The target is flagellar assembly factor FliW 1 from Helicobacter pylori.

Target sequence: MNYFLKAPILGFEHINEVRLEKIDSLFSRLMGQTNSPMALDMVLVNPYCLREYSFVIPKYIELLLELDSHSKVEVYCVVVLQKNLEDSMVNFLAPLVFNSKNGFGAQVALSMMDYPDFGFRDPLKSFVVKERERA

Starting nanobody, numbered sequentially from its first residue: QVQLQESGGGLVQAGGSLRLSCAASGRTSNVFLTAWFRQTPGKEREFVAAIFPRLGIPLYADSVKGRLTISRGNAKNTVSLQMNVLKPDDTAVYYCAAKAATPRKPTLYWGQGTQVTVSS

Folding the sequences together gives this model.
């Protein structure tokens, strides 16, 4: 689905339009429309599949995205891919919020002071498997 | 909603190899992780390896790195565990597990297990 960014993604402020493609129930791919070396191409993760995750959407973001009681809001976090892919990280402090009804999106910056359990580079593997499981 | 069938277990001499396979059926579209666990009597199931099947990203327990390789299988909705240089300590029931997204919380589904026995 194509989205128009009402607030920019940090480091990609020149990109206003992105395409979001679902890979599976956990991962999605986000692409910007440019052929430059600064092109946006990211892996996103559904944070609700990884951990207890919630935050207050700031009022200005609610207004920019035109959120109401009928809105379908989708939330994703950026996966910071590493050369050794099993060491990839998640940024829980900068969620992407999409209104799938109108095609608007924004990145939200969360304060570690308000969300001390969220990290900028939390290991992905620590949220997906346990070392031991009961039968 | 998701059924898992393991295969490839059996008896093998130390130093030998086995290839385990896990086939998923049912409502597999929401599965985002397939894993192998192993269990000896009286212990909890120990994590062995996992893969994100659509991205192909493997994860390994520290204890098995270098000897075991998890990969996507040749058939649709299958995952394989290649086990090399097997040791008697690898003797266990090996369980396939699948983690799927649901409207509430991710759900973990289990296969019935396949016995691997490594003789000295």
């Amino acid at each position: 689905m194509n989205y128009f960014l009402k607030a920019p993604i940090l480091g990609f402020e020149h990109i206003n339009e992105v395409r979001l493609e679902k890979i599976d129930s956990l991962f999605s791919r986000l692409m910007g429309q440019t052929n430059s070396p600064m092109a946006l191409d990211m892996v996103l993760v559904n944070p609700y599949c990884l951990r207890e995750y919630s935050f207050v959407i700031p009022k200005y973001i609610e207004l920019l995205l035109e959120l109401d009681s009928h809105s379908k809001v989708e939330v994703y976090c950026v996966v910071v891919l590493q050369k050794n892919l099993e060491d990839s990280m998640v940024n829980f402090l900068a969620p992407l919020v999409f209104n799938s009804k109108n095609g608007f999106g924004a990145q939200v910056a969360l304060s570690m002071m308000d969300y001390p359990d969220f990290g900028f580079r939390d290991p992905l593997k620590s949220f997906v498997v346990k070392e031991r499981e009961r039968a | 909603q998701v059924q898992l069938q393991e295969s490839g277990g059996g008896l093998v001499q130390a130093g030998g190899s086995l290839r385990l396979s896990c086939a998923a059926s049912g409502r597999t579209s929401n599965v985002f992780l397939t894993a192998w666990f192993r269990q000896t009597p009286g212990k909890e199931r120990e994590f062995v390896a996992a893969i994100f099947p659509r991205l192909g990203i493997p994860l390994y327990a520290d204890s098995v790195k270098g000897r075991l390789t998890i990969s996507r299988g040749n058939a649709k909705n299958t995952v394989s565990l290649q086990m090399n240089v097997l040791k008697p300590d690898d003797t266990a029931v090996y369980y396939c597990a699948a983690k799927a997204a649901t409207p509430r919380k991710p759900t973990l589904y289990w296969g019935q297990g396949t016995q691997v026995t490594v003789s000295s």

The structures and the binding outcomes below were all computed from predicted interfaces, and none has been measured.

The first mutant carried a single substitution in CDR1, L33V. The modelled interaction got much weaker, and the template stayed as it was. In the template, the binder's Leu33 sat against Val128 of the target. With Val33 the model could no longer place the nanobody dependably, so no new contact can be described. Valine is just as greasy as leucine but smaller, so lost bulk against Val128 is a plausible reason.

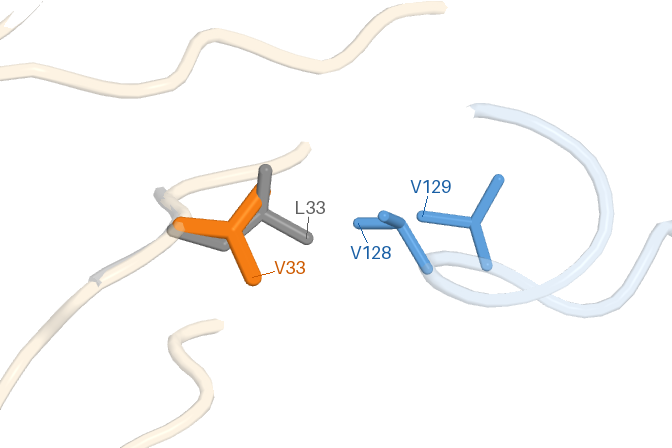
Close-up of L33V, with the old side chain in gray, the new one in orange and the target's Val128 and Val129 in blue. In every panel, a dashed line is a polar contact in that particular model; the description keeps to bonds found in a majority of the models.

Next came L55K, in CDR2. This mutant's modelled interaction was also much weaker, and the substitution was dropped. Leu55 had rested on the target's Ile23 and Phe27, two greasy side chains. The model found no reliable placement for the Lys55 version. A likely reason is that a charged lysine gains little from such greasy neighbors.

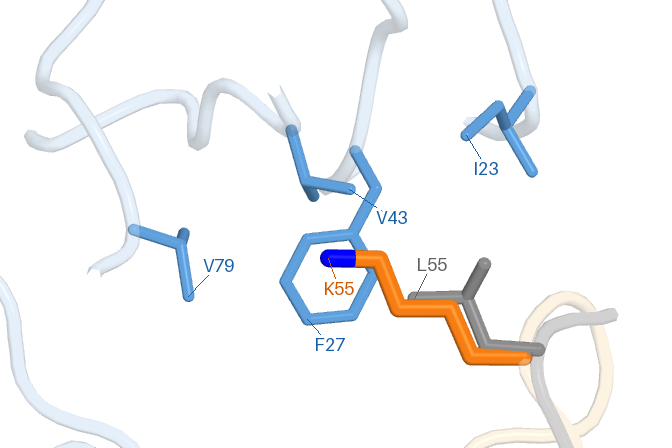
Close-up of L55K, laid onto the earlier design's pose, with the target's Ile23, Phe27, Val43 and Val79.

The following mutant paired I57L in CDR2 with K99D in CDR3. Again the modelled interaction became much weaker, and the template was kept. Ile57 had covered the target's Leu85, while the side chain of Lys99 had hydrogen-bonded to the backbone of Val128. Neither new residue could be placed with confidence. K99D reverses a charge, which looks the more drastic of the two changes, but the pair was tested only together.

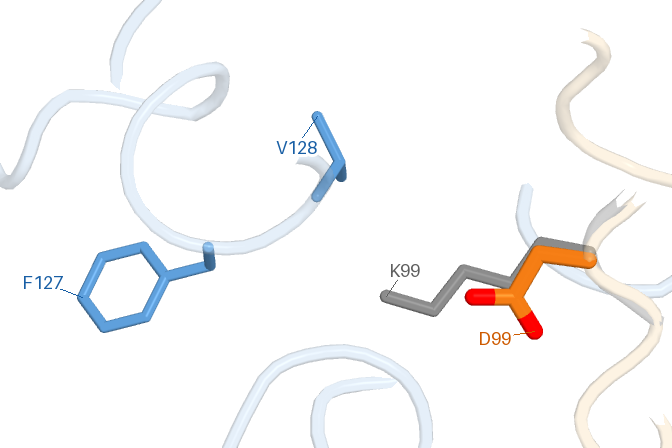
Close-up of K99D, laid onto the earlier design's pose, with the target's Phe127 and Val128.

Four substitutions then went in at once: F32Q in CDR1, R54V in CDR2, and K99Q and L108H in CDR3. The result was a much weaker modelled interaction, and none was carried forward. In the template, Phe32 lay on the target's Leu26 and Cys49, Arg54 on Asp24 and Leu108 on Glu133, while Lys99 held its hydrogen bond to the backbone of Val128. The mutant had no trustworthy pose. Polar glutamine is probably a poor stand-in for phenylalanine beside Leu26, though the blame cannot be divided among the four.

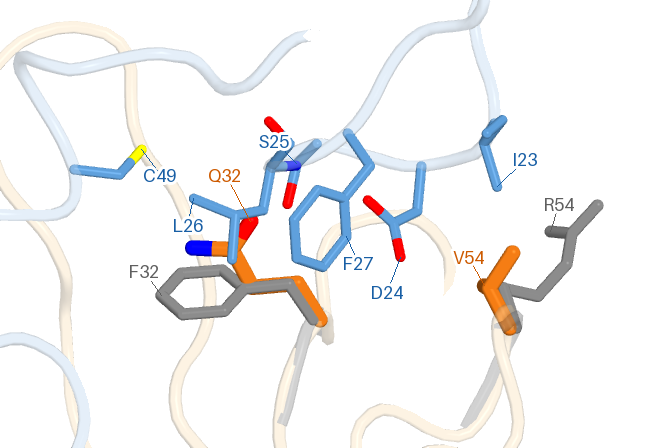
Close-up of F32Q and R54V, laid onto the earlier design's pose, with the target's Ile23, Asp24, Ser25, Leu26, Phe27 and Cys49.

L33Y returned to CDR1 with a larger side chain. The modelled interaction got weaker, though less severely than with valine at the same position, and the template did not change. Tyr33 still met Val128, but the whole nanobody shifted. Lys99 gained a salt bridge with the target's Glu131, and Phe32 and Leu59 picked up contacts with Ser25 and Val128. In exchange, the framework lost Phe37 against Glu133, Glu44 against Arg132 and the backbone pairing of Arg45 with Glu133. The bulkier tyrosine may have forced this shift, at a net cost.

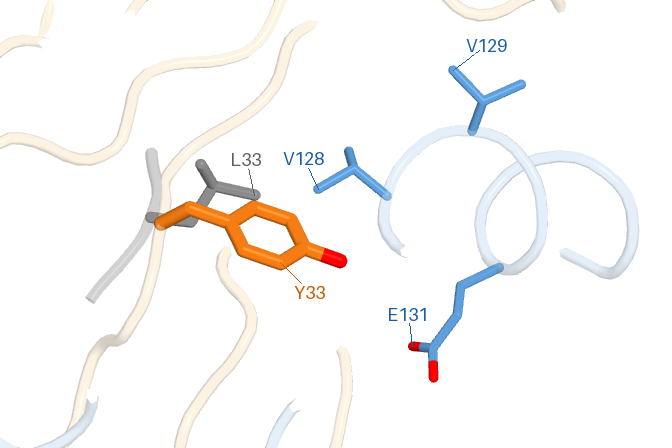
Close-up of L33Y, with the target's Val128, Val129 and Glu131.

G56E placed an acidic side chain in CDR2 where there had been none. The modelled interaction got stronger, and this mutant became the new template. Gly56 had made no steady contact with the target, and Glu56 only grazed Leu85. The contacts therefore do not explain the gain.

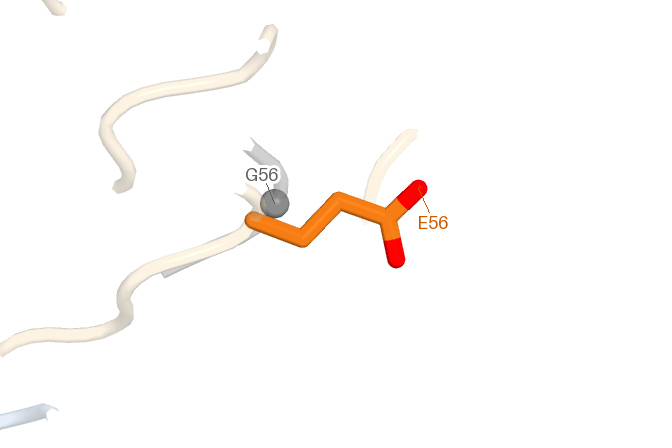
Close-up of G56E, where no target residue is close enough to be drawn.

On that template, the next mutant combined R54A and P58T in CDR2 with A101P and P106A in CDR3. Its modelled interaction was stronger, and all four substitutions were carried forward. Ala54 kept the contact with the target's Asp24, Thr58 still only brushed Glu86, and Ala106 stayed on Cys49 as Pro106 had. The clearest local change was at position 101, where alanine had hardly reached Ser25 and Cys49 and proline settled firmly against both. Two backbone hydrogen bonds disappeared, from Arg45 to Glu133 and from Tyr60 to Glu86. Proline's larger surface may have helped, but no mutant tested it apart from the other three.

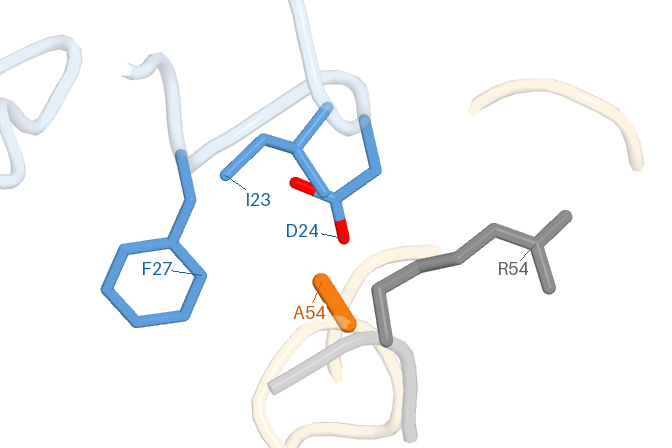
Close-up of R54A, with the target's Ile23, Asp24 and Phe27.

F32R and I57L were then tried together, in CDR1 and CDR2. The modelled interaction became much weaker, and the template was retained. It had held Phe32 on Leu26 and Cys49 and Ile57 on Leu85, whereas the mutant gave no pose worth trusting. A positive charge is an unlikely match for greasy Leu26, which makes F32R a reasonable suspect, but I57L was present too.

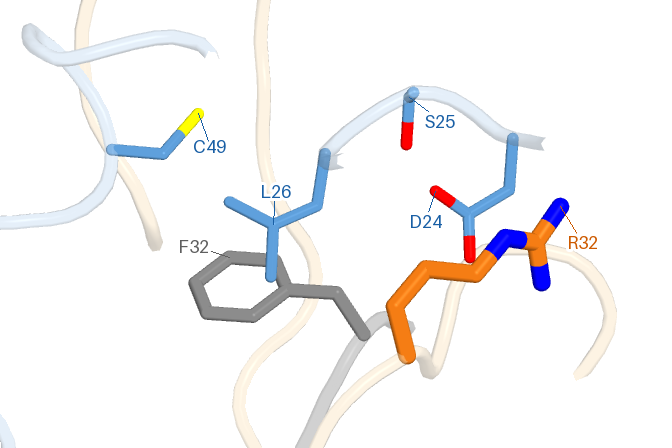
Close-up of F32R, with the target's Asp24, Ser25, Leu26 and Cys49.

Another pair followed, P53L in CDR2 and K105R in CDR3. The modelled interaction got stronger, and both substitutions joined the template. Position 53 had no steady contact with the target before or after. At 105, the template's lysine had made only marginal contact with Tyr48, while Arg105 formed salt bridges with both Glu52 and Glu131. Arginine's positive charge between two acids is the likeliest source of the gain, although P53L was not tested separately.

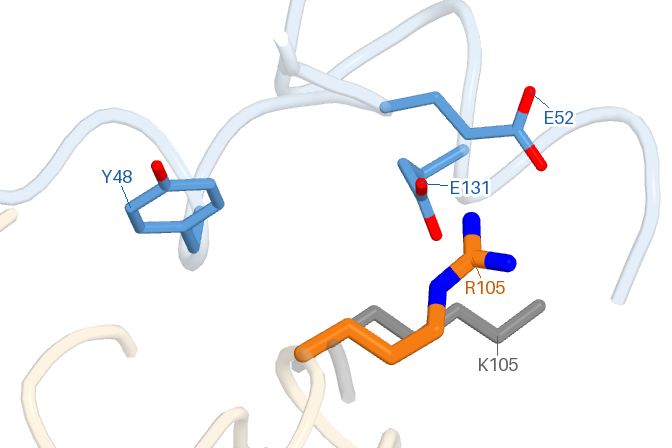
Close-up of K105R, with the target's Tyr48, Glu52 and Glu131.

L55Y tested an aromatic side chain where lysine had been tried earlier. The modelled interaction was weaker, and Leu55 was kept. On paper the mutant lost nothing: Tyr55 stayed on Phe27 and added Val43, Ala54 also reached Phe27, and Arg105 gained packing against Glu52. These contacts give no reason for the decline, a reminder that more contacts need not mean a better prediction.

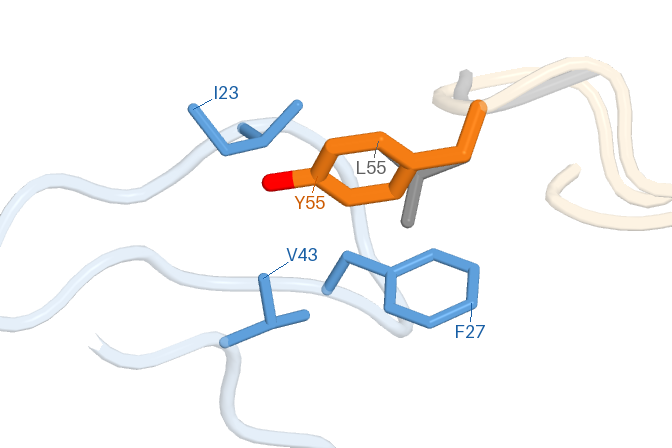
Close-up of L55Y, with the target's Ile23, Phe27 and Val43.

The next mutant joined F32Y and A35W in CDR1 to K99R and P101V in CDR3. Its modelled interaction was weaker, so the template stood. Several contacts looked attractive. Tyr32 kept Leu26 and Cys49 and added a side-chain hydrogen bond to the backbone of Cys49, while Trp35 covered Val128 and hydrogen-bonded to the backbone of Val129. Val101 held on to Ser25 and Cys49. Against that, Ala106 came away from Cys49, and Arg99 left Glu131, where Lys99 had been, for faint touches on Cys49 and Phe127. Losing a positive charge beside that acid may have mattered, but four substitutions changed together.

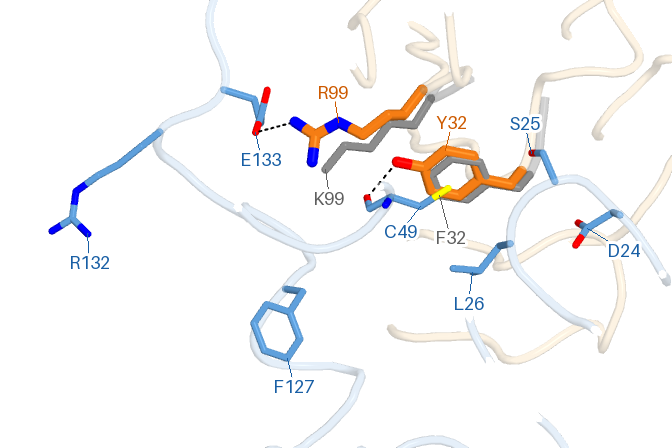
Close-up of F32Y and K99R, with the target's Asp24, Ser25, Leu26, Cys49, Phe127, Arg132 and Glu133.

V31S and L33Y in CDR1, I57M in CDR2 and A106Y in CDR3 made up another mutant. The modelled interaction got much weaker, and nothing was carried over. Ser31 brushed Ser25 much as Val31 had. Tyr33 pressed more fully on Val128 than the template's leucine, and Met57 spread from Leu85 to Glu86 and Leu124. Tyr106 gave up Cys49 for a hydrogen bond with Glu131. Meanwhile Arg105 lost its salt bridge with Glu52 and moved against the target's Arg51. Trading an opposite charge for a like one is a plausible part of the damage, whichever substitution caused it.

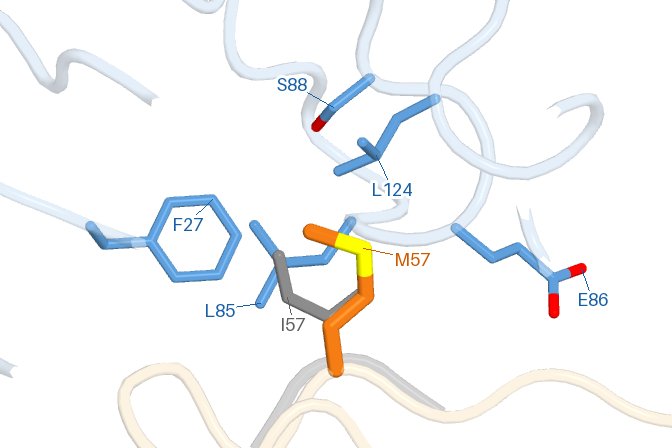
Close-up of I57M, with the target's Phe27, Leu85, Glu86, Ser88 and Leu124.

F32W in CDR1 was then paired with P101I in CDR3. The modelled interaction was essentially unchanged, and the template was not replaced. Trp32 kept Leu26 and Cys49 and extended to Leu50, and Phe47 gained contact with Glu131. Ile101 kept Cys49 but let go of Ser25, and Arg105 lost its salt bridge with Glu52. The broader aromatic surface may have offset those losses.

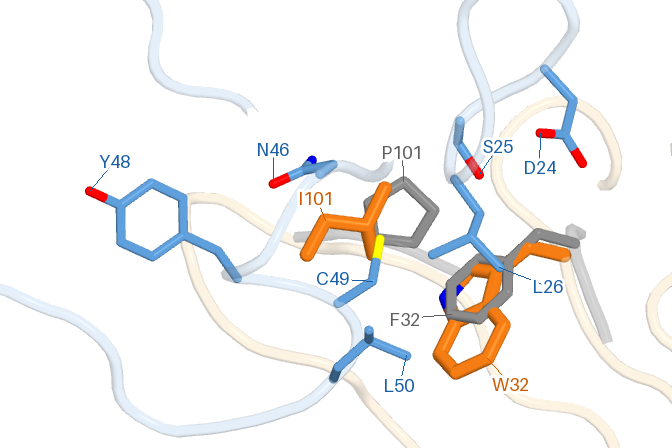
Close-up of F32W and P101I, with the target's Asp24, Ser25, Leu26, Asn46, Tyr48, Cys49 and Leu50.

F32W appeared again, now with F52W in CDR2 and R104L and R105Y in CDR3. This time the modelled interaction was much weaker, and the template remained. Phe52 had covered Leu26, Phe27, Leu124 and Val128, Arg104 had only skimmed Tyr48, and Arg105 had bridged Glu52 and Glu131. No dependable pose survived. Tyrosine lacks the positive charge those two acids had been paired with, which probably hurt, but the effect of F52W cannot be separated out.

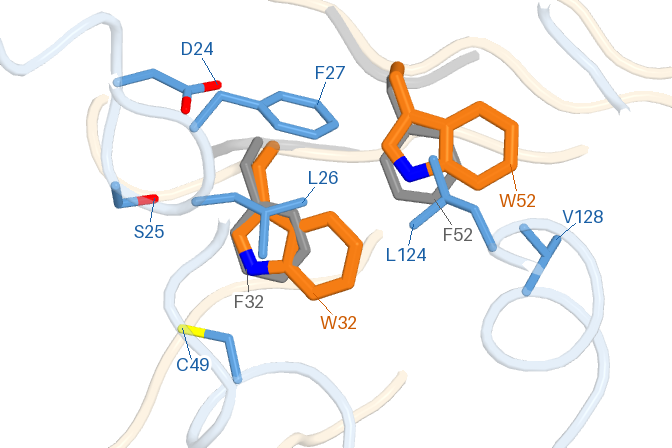
Close-up of F52W and F32W, with the target's Asp24, Ser25, Leu26, Phe27, Cys49, Leu124 and Val128.

F32M changed the same CDR1 position alone. The modelled interaction got much weaker, and Phe32 stayed. Met32 still touched Leu26 and Cys49 and even added Ser25, so the contact pattern does not account for the drop. Methionine is greasy but has no aromatic ring, and that may be what was missed.

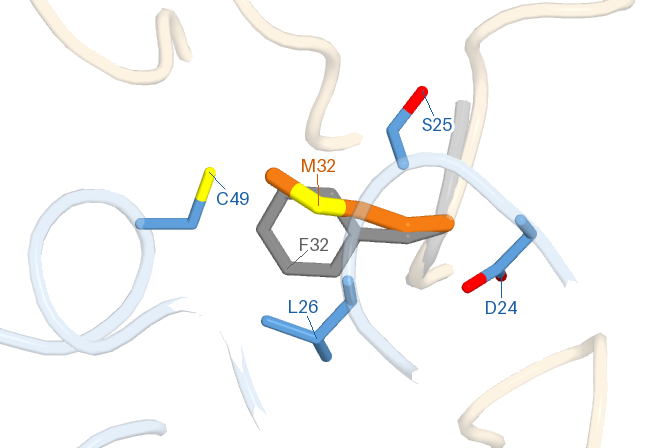
Close-up of F32M, with the target's Asp24, Ser25, Leu26 and Cys49.

The best design overall was therefore the template formed when P53L and K105R were added to G56E, R54A, P58T, A101P and P106A. Its modelled interaction was much stronger than that of the starting nanobody.

Final sequence: QVQLQESGGGLVQAGGSLRLSCAASGRTSNVFLTAWFRQTPGKEREFVAAIFLALEITLYADSVKGRLTISRGNAKNTVSLQMNVLKPDDTAVYYCAAKAPTPRRATLYWGQGTQVTVSS

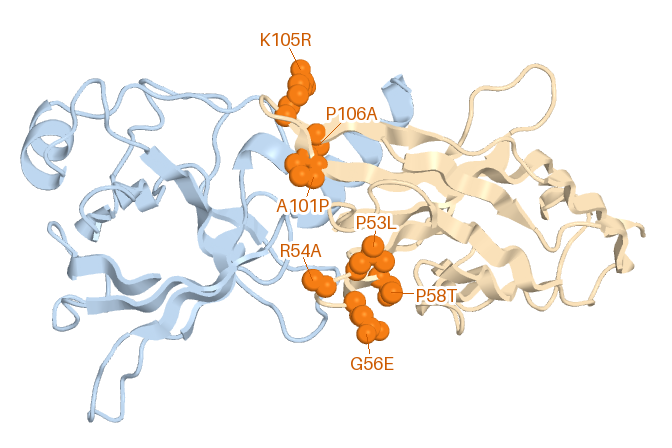
The whole final complex, with the target in pale blue, the binder in pale orange and the side chains that differ from the start as orange spheres.

For this target, the predictions favored a greasy center with positive charge beside it. Position 32 faces Leu26 and Cys49 and seems to want an aromatic side chain. Phenylalanine served best, tryptophan held level in one pairing, and methionine alone was much worse. Glutamine, arginine and tyrosine appeared only in weaker combinations. Position 52, over Leu26, Phe27, Leu124 and Val128, is best left as phenylalanine, since its one replacement came in a failed group.

Leucine is the safest choice at 33, against Val128, and at 55, against Phe27. Single substitutions to valine or tyrosine at 33, and to lysine or tyrosine at 55, all weakened the prediction. Isoleucine at 57 covers Leu85; leucine and methionine there appeared only in losing combinations, so their own effects are unknown.

Positive charge belongs near the target's acids: arginine at 105 for Glu52 and Glu131, and lysine at 99 near Glu131. The support is indirect, because every change at these two positions came with others. Proline at 101 and alanine at 106 suit the surface around Cys49, with the same caution. Glutamate at 56 helped by itself, for reasons the contacts do not show.

The changes to avoid are charged side chains against the greasy patch, loss of the ring at 32, and anything that draws Arg105 away from its acidic partners. An added contact is a weak argument by itself, since several mutants gained contacts and still fared worse.